# Substitutions in a minibinder against a Bacillota DUF2188 domain-containing protein

The target is a DUF2188 domain-containing protein from Bacillota: MPWTEKDYPDAMKNLEEKTRNKAIEIANSLLDDDYDEPRSIAIAITQAKEWASKIKIIQANGDHQHVVPHNGQWAILREGNERVSHVYDTKEEALKKAKEMGKNENVRVIVHKKDGKIQDNLIP

The starting binder is: GKTADEKFDLILDGNIELAEEFKEEVSDSQMEILIDKMADDTVDTFFDVYADFFKDNDDYSEDTIEELREEFREKAVEAYEEVLQ

Co-folded model of the target and the binder:
């Protein structure tokens, strides 16, 4: 039987509502994958807290997403990272994904040319 | 039944597997801050969710639980650093 916003584990009672609802979602998903109940709850709470913290850290720092050439393909690189996060065959595919990520995170999308120099700075 | 160490390892392994996806969306400097928080959250949540296990098991005194908290935190930090940095 799945957890709900009105019937959730006691361990979730002190979470902020948004974080608790995320924890409920994750816990139910883990139960569907045959995790036992205590394990599902413990993982879900931790993951929901990390999800909430990542959002706050990203928003506070204003880190931008970059669309960069990468090994003959196109990739998304978060400002400050050494590793790309997503790799696509075309610039258009990479740009589409980067705009979705930038909109969700309220950050800019920095588009690079094939030679690596900056082409555009977009607000998604 | 499983020991406290074995239960914690299963929780940590599950969290590590899911946390790898965060790596692509957070800067390296932001990740250092997040790792400390993740380790604290993992340990605190484990002991909260498994409180009845410890209450029902005389092998785990309050002093032993406190030593385990510190041990598990160090293990979590090391694990998160290895996979996220």
């Amino acid at each position: 039987m799945p957890w709900t916003e009105k019937d959730y584990p006691d361990a979730m009672k002190n979470l902020e509502e948004k974080t608790r609802n995320k924890a409920i979602e994750i816990a139910n998903s883990l139960l569907d994958d045959d995790y036992d109940e205590p394990r599902s709850i413990a993982i879900a709470i931790t993951q929901a807290k990390e999800w909430a913290s990542k959002i706050k850290i990203i928003q506070a720092n204003g880190d931008h997403q970059h669309v960069v050439p990468h090994n003959g393909q196109w990739a998304i690189l978060r400002e400050g990272n050494e590793r790309v996060s997503h790799v696509y065959d075309t610039k258009e595919e990479a740009l589409k994904k980067a705009k979705e990520m930038g909109k969700n995170e309220n950050v800019r999308v920095i588009v690079h040319k094939k030679d690596g120099k900056i082409q555009d700075n977009l607000i998604p | 039944g499983k020991t406290a160490d074995e239960k914690f390892d299963l929780i940590l392994d599950g969290n590590i597997e899911l946390a790898e996806e965060f790596k692509e969306e957070v800067s390296d400097s932001q990740m250092e801050i997040l790792i400390d928080k993740m380790a604290d959250d993992t340990v605190d949540t484990f002991f909260d969710v498994y409180a009845d296990f410890f209450k029902d098991n005389d092998d785990y005194s309050e002093d032993t639980i406190e030593e385990l908290r510190e041990e598990f935190r160090e293990k979590a930090v090391e694990a998160y650093e290895e996979v996220l940095q």

All complexes here are computed models, and all binding outcomes are predictions drawn from them rather than measurements.

1. The first variant is L18M, in the binder's first helix, where leucine rests against target Q47. With L18M, the modelled complex seems more tightly bound. Methionine keeps the Q47 contact, while binder V49 loses touch with target I41. A longer, more flexible side chain may fit this surface better, though the contacts show no clear cause. The variant becomes the template, the design on which further substitutions are made.

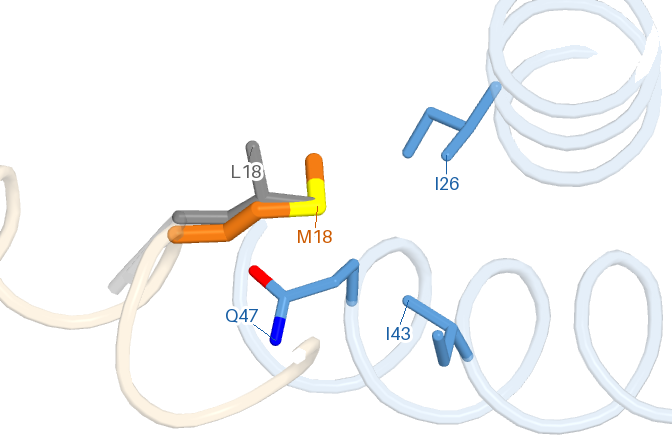
L18M near target I26, I43 and Q47, with the old side chain gray, the new one orange and target residues blue. Dashes in these pictures mark polar contacts in a single prediction; some don't hold up in repeat predictions, and the text doesn't count them.

2. N15L+D41Q alters both interface helices. Binder N15 hydrogen-bonds to target Q47 and touches I43 and T46, while D41, in the second helix, lies against target K49 and the like-charged E50. The variant is predicted to bind far worse, with no reliable placement on the target. Leucine cannot make asparagine's side-chain hydrogen bond and glutamine removes a charge, but their effects cannot be separated here.

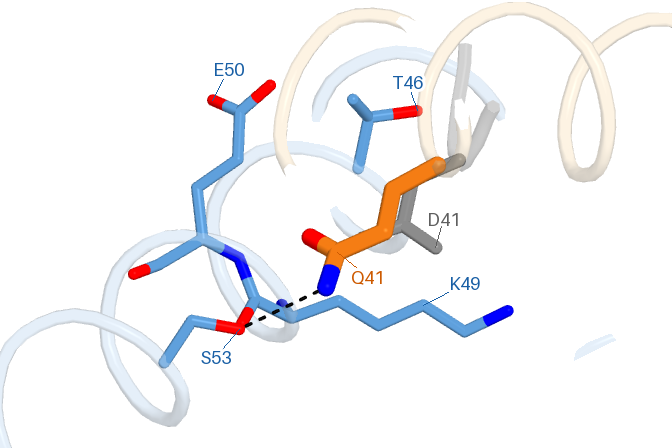
D41Q beside target T46, K49, E50 and S53.

3. In E25L+Y50I, the binder's E25 only grazes target I58, and its Y50, in the second helix, sits against target P38. Introduced together, these substitutions are a large setback for predicted binding, and the docking becomes uncertain. Losing an aromatic ring against proline could be responsible, as could losing an acid near target K54.

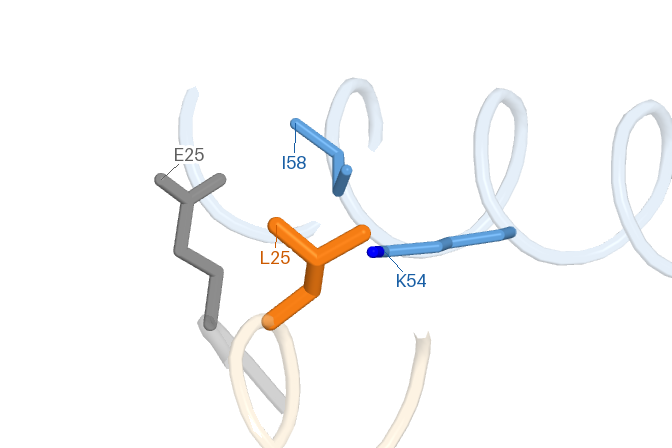
E25L near target K54 and I58, with the variant overlaid on the earlier pose.

4. Y50F keeps the ring that meets target P38 and removes only its hydroxyl. With Y50F, the complex is expected to be much more loosely bound, and no dependable arrangement emerges. In the starting model, Y50 hydrogen-bonds to the backbone of target R39. That bond is not evident in the current template, but the result suggests that the hydroxyl matters.

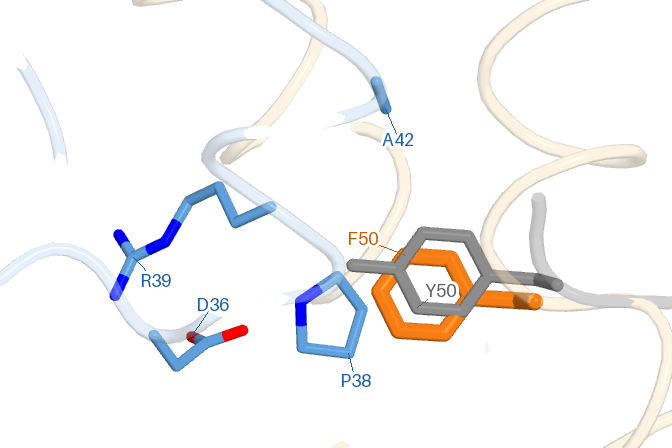
Y50F overlaid on the earlier pose, near target D36, P38, R39 and A42.

5. L10D+Y50E puts acids in place of binder L10, which leans on target R39, and Y50, which covers target P38. This variant is predicted to bind far worse and has no well-defined position. Acids might seem to suit a nearby arginine, but both substitutions remove nonpolar surface that probably helps seat the binder. Neither can be blamed individually.

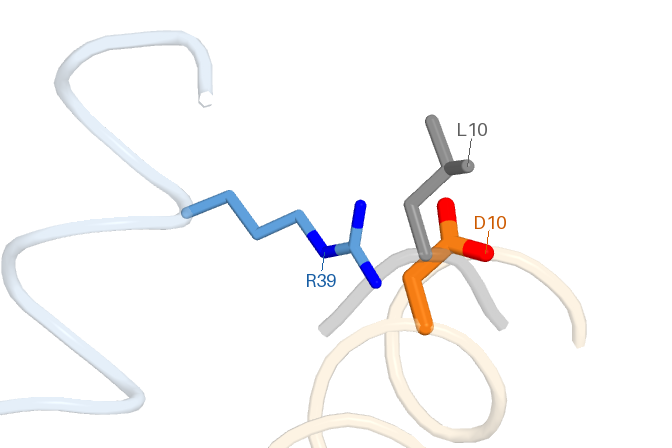
L10D beside target R39.

6. K23R changes a residue in the binder's first helix that has no consistent contact with the target. Introduced into this binder, it is an improvement for predicted binding. The binder shifts, and R23 ends up near target R83 despite their like charges. Binder G14 gains a backbone hydrogen bond to target Q47, M18 reaches target E50, and E24 meets target S85; N15 gives up its I43 contact and its backbone bond to Q47. The benefit probably comes from this reseating as a whole. The template now carries L18M+K23R.

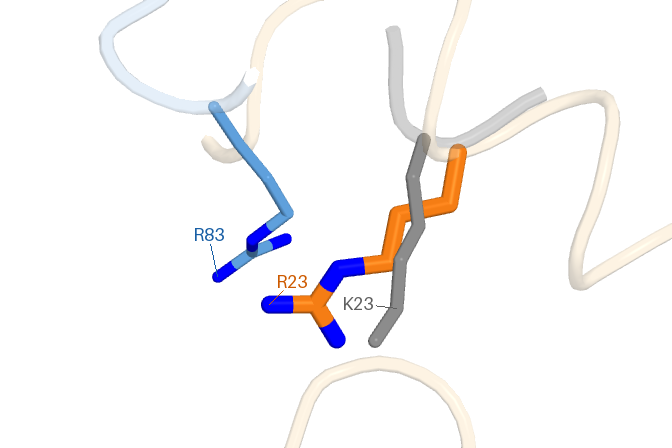
K23R near target R83, with the old binder overlaid on the new pose.

7. D41N swaps the binder aspartate lying against target K49 and E50 for its neutral amide. With D41N, the predicted complex seems far more loosely bound, and the binder's location is unresolved. Relieving repulsion from E50 might have been expected to help. Perhaps attraction to K49 matters more, although the template shows no salt bridge there.

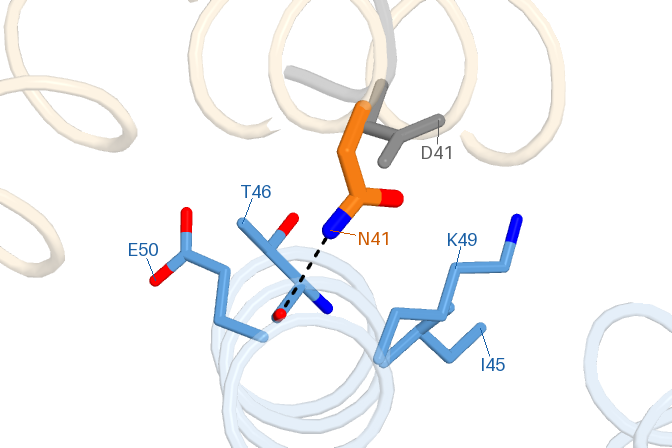
D41N among target I45, T46, K49 and E50.

8. E25D shortens an acid at the end of the binder's first helix. In the reseated template, E25 forms a salt bridge with target K54, makes a backbone hydrogen bond to R78, touches M101 and lies near the like-charged E105. The variant is predicted to bind worse. Aspartate keeps the K54 salt bridge but loses R78 and M101. Binder N15 regains target I43, while the G14 bond to Q47 and the M18 contact with E50 disappear. Glutamate's extra reach seems to help maintain the shifted arrangement.

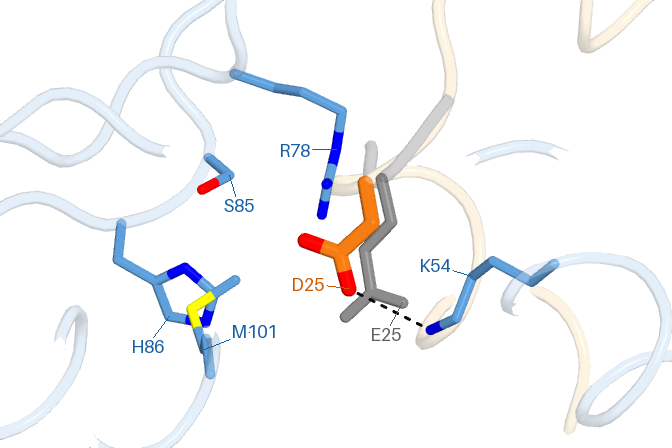
E25D near target K54, R78, S85, H86 and M101.

9. D41Y puts a large aromatic where the binder's aspartate meets target K49 and E50. The substitution is a major setback for predicted binding and leaves no credible docking. Crowding is possible, but the much smaller asparagine fares badly too, so loss of the negative charge is the simpler shared explanation.

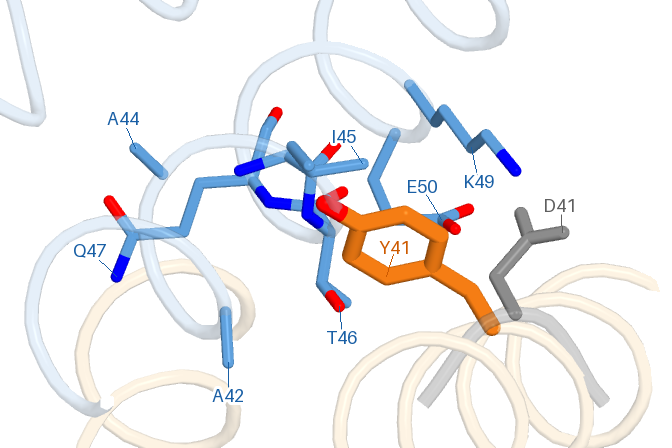
D41Y overlaid on the earlier pose, near target I45, T46, K49 and E50.

10. N15M replaces the binder asparagine that touches target T46 and hydrogen-bonds to Q47. With N15M, the complex is predicted to be much more loosely bound, without a settled orientation. Methionine is longer and lacks the amide, suggesting that nonpolar contact cannot stand in for the bond to Q47.

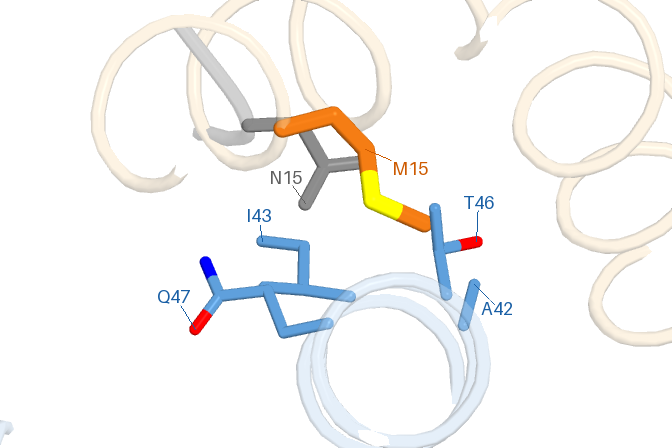
N15M overlaid on the earlier pose, near target A42, I43, T46 and Q47.

11. E24T+V49F changes binder E24, which touches target S85, and V49, which nestles among target P38, I41 and A42. The variant is expected to bind far worse, and the model cannot place it with confidence. Phenylalanine may be too large for the valine's site, though a contribution from threonine cannot be excluded.

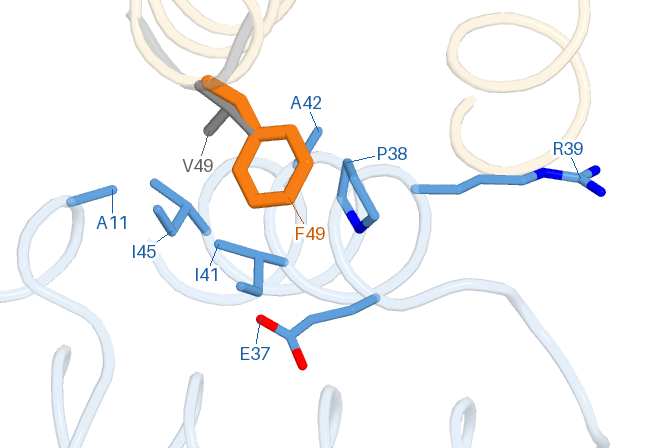
V49F overlaid on the earlier pose, near target P38, I41, A42 and I45.

12. E25R+Q30S reverses the charge of binder E25, the partner of target K54 and R78, and shortens binder Q30, which rests on target I57. The pair is a large setback for predicted binding, with no trustworthy binding mode. Arginine would bring positive charge to an already basic patch and serine would cover less of I57; either could contribute.

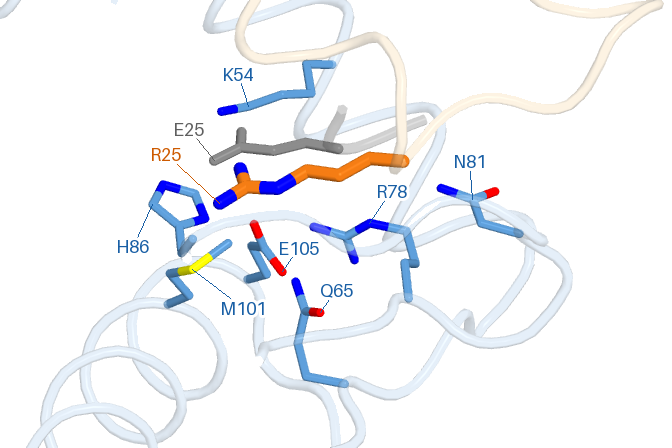
E25R overlaid on the earlier pose, near target K54, R78, M101 and E105.

13. M18Y+F22L changes residues a turn apart in the binder's first helix. M18 contacts target Q47 and E50, and F22 contacts E50 and K54. With M18Y+F22L, the modelled complex seems more tightly bound. Y18 keeps methionine's partners, adds target W51 and hydrogen-bonds to its backbone. L22 retains only K54, binder L34 gains target S53, and E25 is no longer close to target E105. Tyrosine's reach is an appealing explanation, perhaps with leucine making room, but neither substitution is tested alone. Both enter the template.

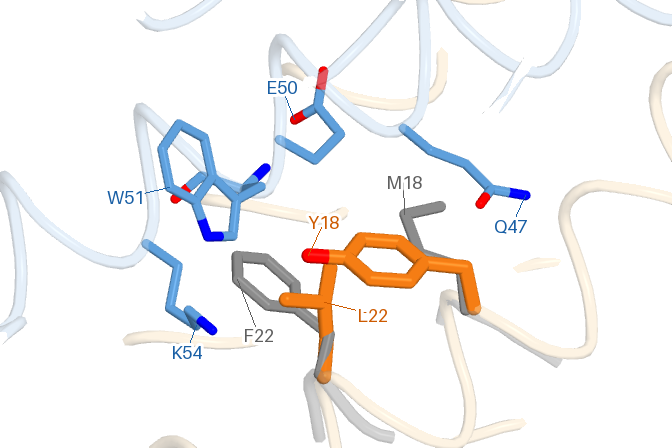
M18Y+F22L against target Q47, E50, W51 and K54.

14. G14E adds a side chain to the binder glycine whose backbone hydrogen-bonds to target Q47. The variant is predicted to bind about as well. E14 hydrogen-bonds to target Y35 and lies against Y35 and I43, but the Q47 bond goes. Binder L10 also loses its backbone bond to target R39, and Y18 no longer rests on target E50 and W51. Gains and losses appear to cancel, and the template keeps glycine.

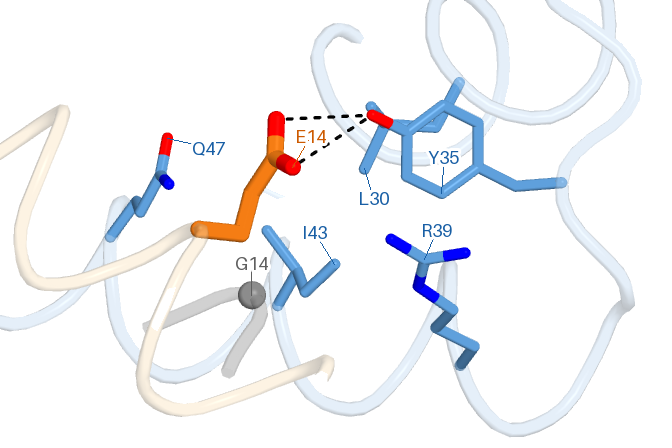
G14E near target Y35, R39, I43 and Q47.

15. L22K puts a positive charge in place of the binder leucine that lies along target K54. It is a large setback for predicted binding. K22 finds no lasting partner, Y18 comes off target W51, and G14 loses its bond to target Q47. New contacts, including a hydrogen bond from Y18 to target E50, seem not to compensate. Repulsion between the lysines and the loss of nonpolar contact are likely causes.

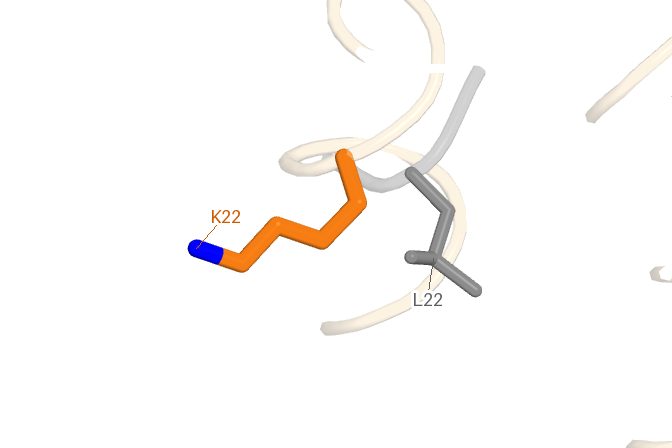
L22K, with the old binder overlaid on the new pose.

16. N15H offers a polar ring in place of the binder amide that meets target T46 and Q47. With N15H, the predicted complex seems far more loosely bound, and its geometry is uncertain. Histidine can hydrogen-bond, yet it fares poorly, as methionine does, so the site probably needs asparagine's particular size and bonding geometry.

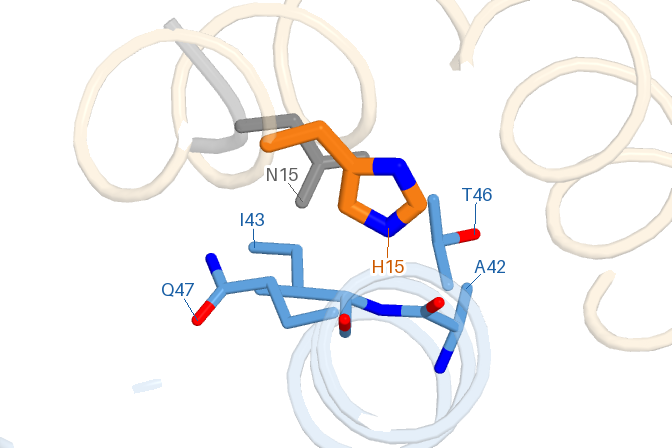
N15H overlaid on the earlier pose, near target A42, I43, T46 and Q47.

The best design is variant 13, which carries L18Y+F22L+K23R relative to the start and is predicted to bind far better, with a confidently modelled interface: GKTADEKFDLILDGNIEYAEELREEVSDSQMEILIDKMADDTVDTFFDVYADFFKDNDDYSEDTIEELREEFREKAVEAYEEVLQ

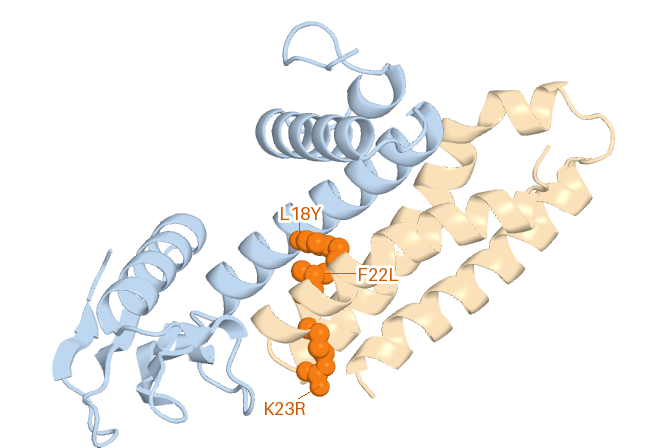
The final complex, with the target pale blue, the binder pale orange and side chains that differ from the start as orange spheres.

The predictions favor a binder that lays two helices along the target's helical face from P38 to I57. Nonpolar side chains supply much of the contact: binder L10 and I11 around target R39, A42 and I43, V49 against P38, I41 and A42, and L34 against I57. Their individual roles are not isolated. The best-supported specific needs are binder N15 for its hydrogen bond to target Q47, Y50 with its hydroxyl near target P38 and R39, D41 beside target K49, and the full length of E25 at target K54.

The predicted gains come from the binder's first helix: tyrosine at 18 reaching target W51, together with leucine at 22 against K54, and arginine at 23 with its accompanying shift. The models argue against lysine at 22, larger residues at 15, neutral replacements at 41, shortening E25 and removing the Y50 hydroxyl. They also suggest judging the interface as a whole, since a new hydrogen bond can cost contacts elsewhere and a nearby like charge is not always worth removing.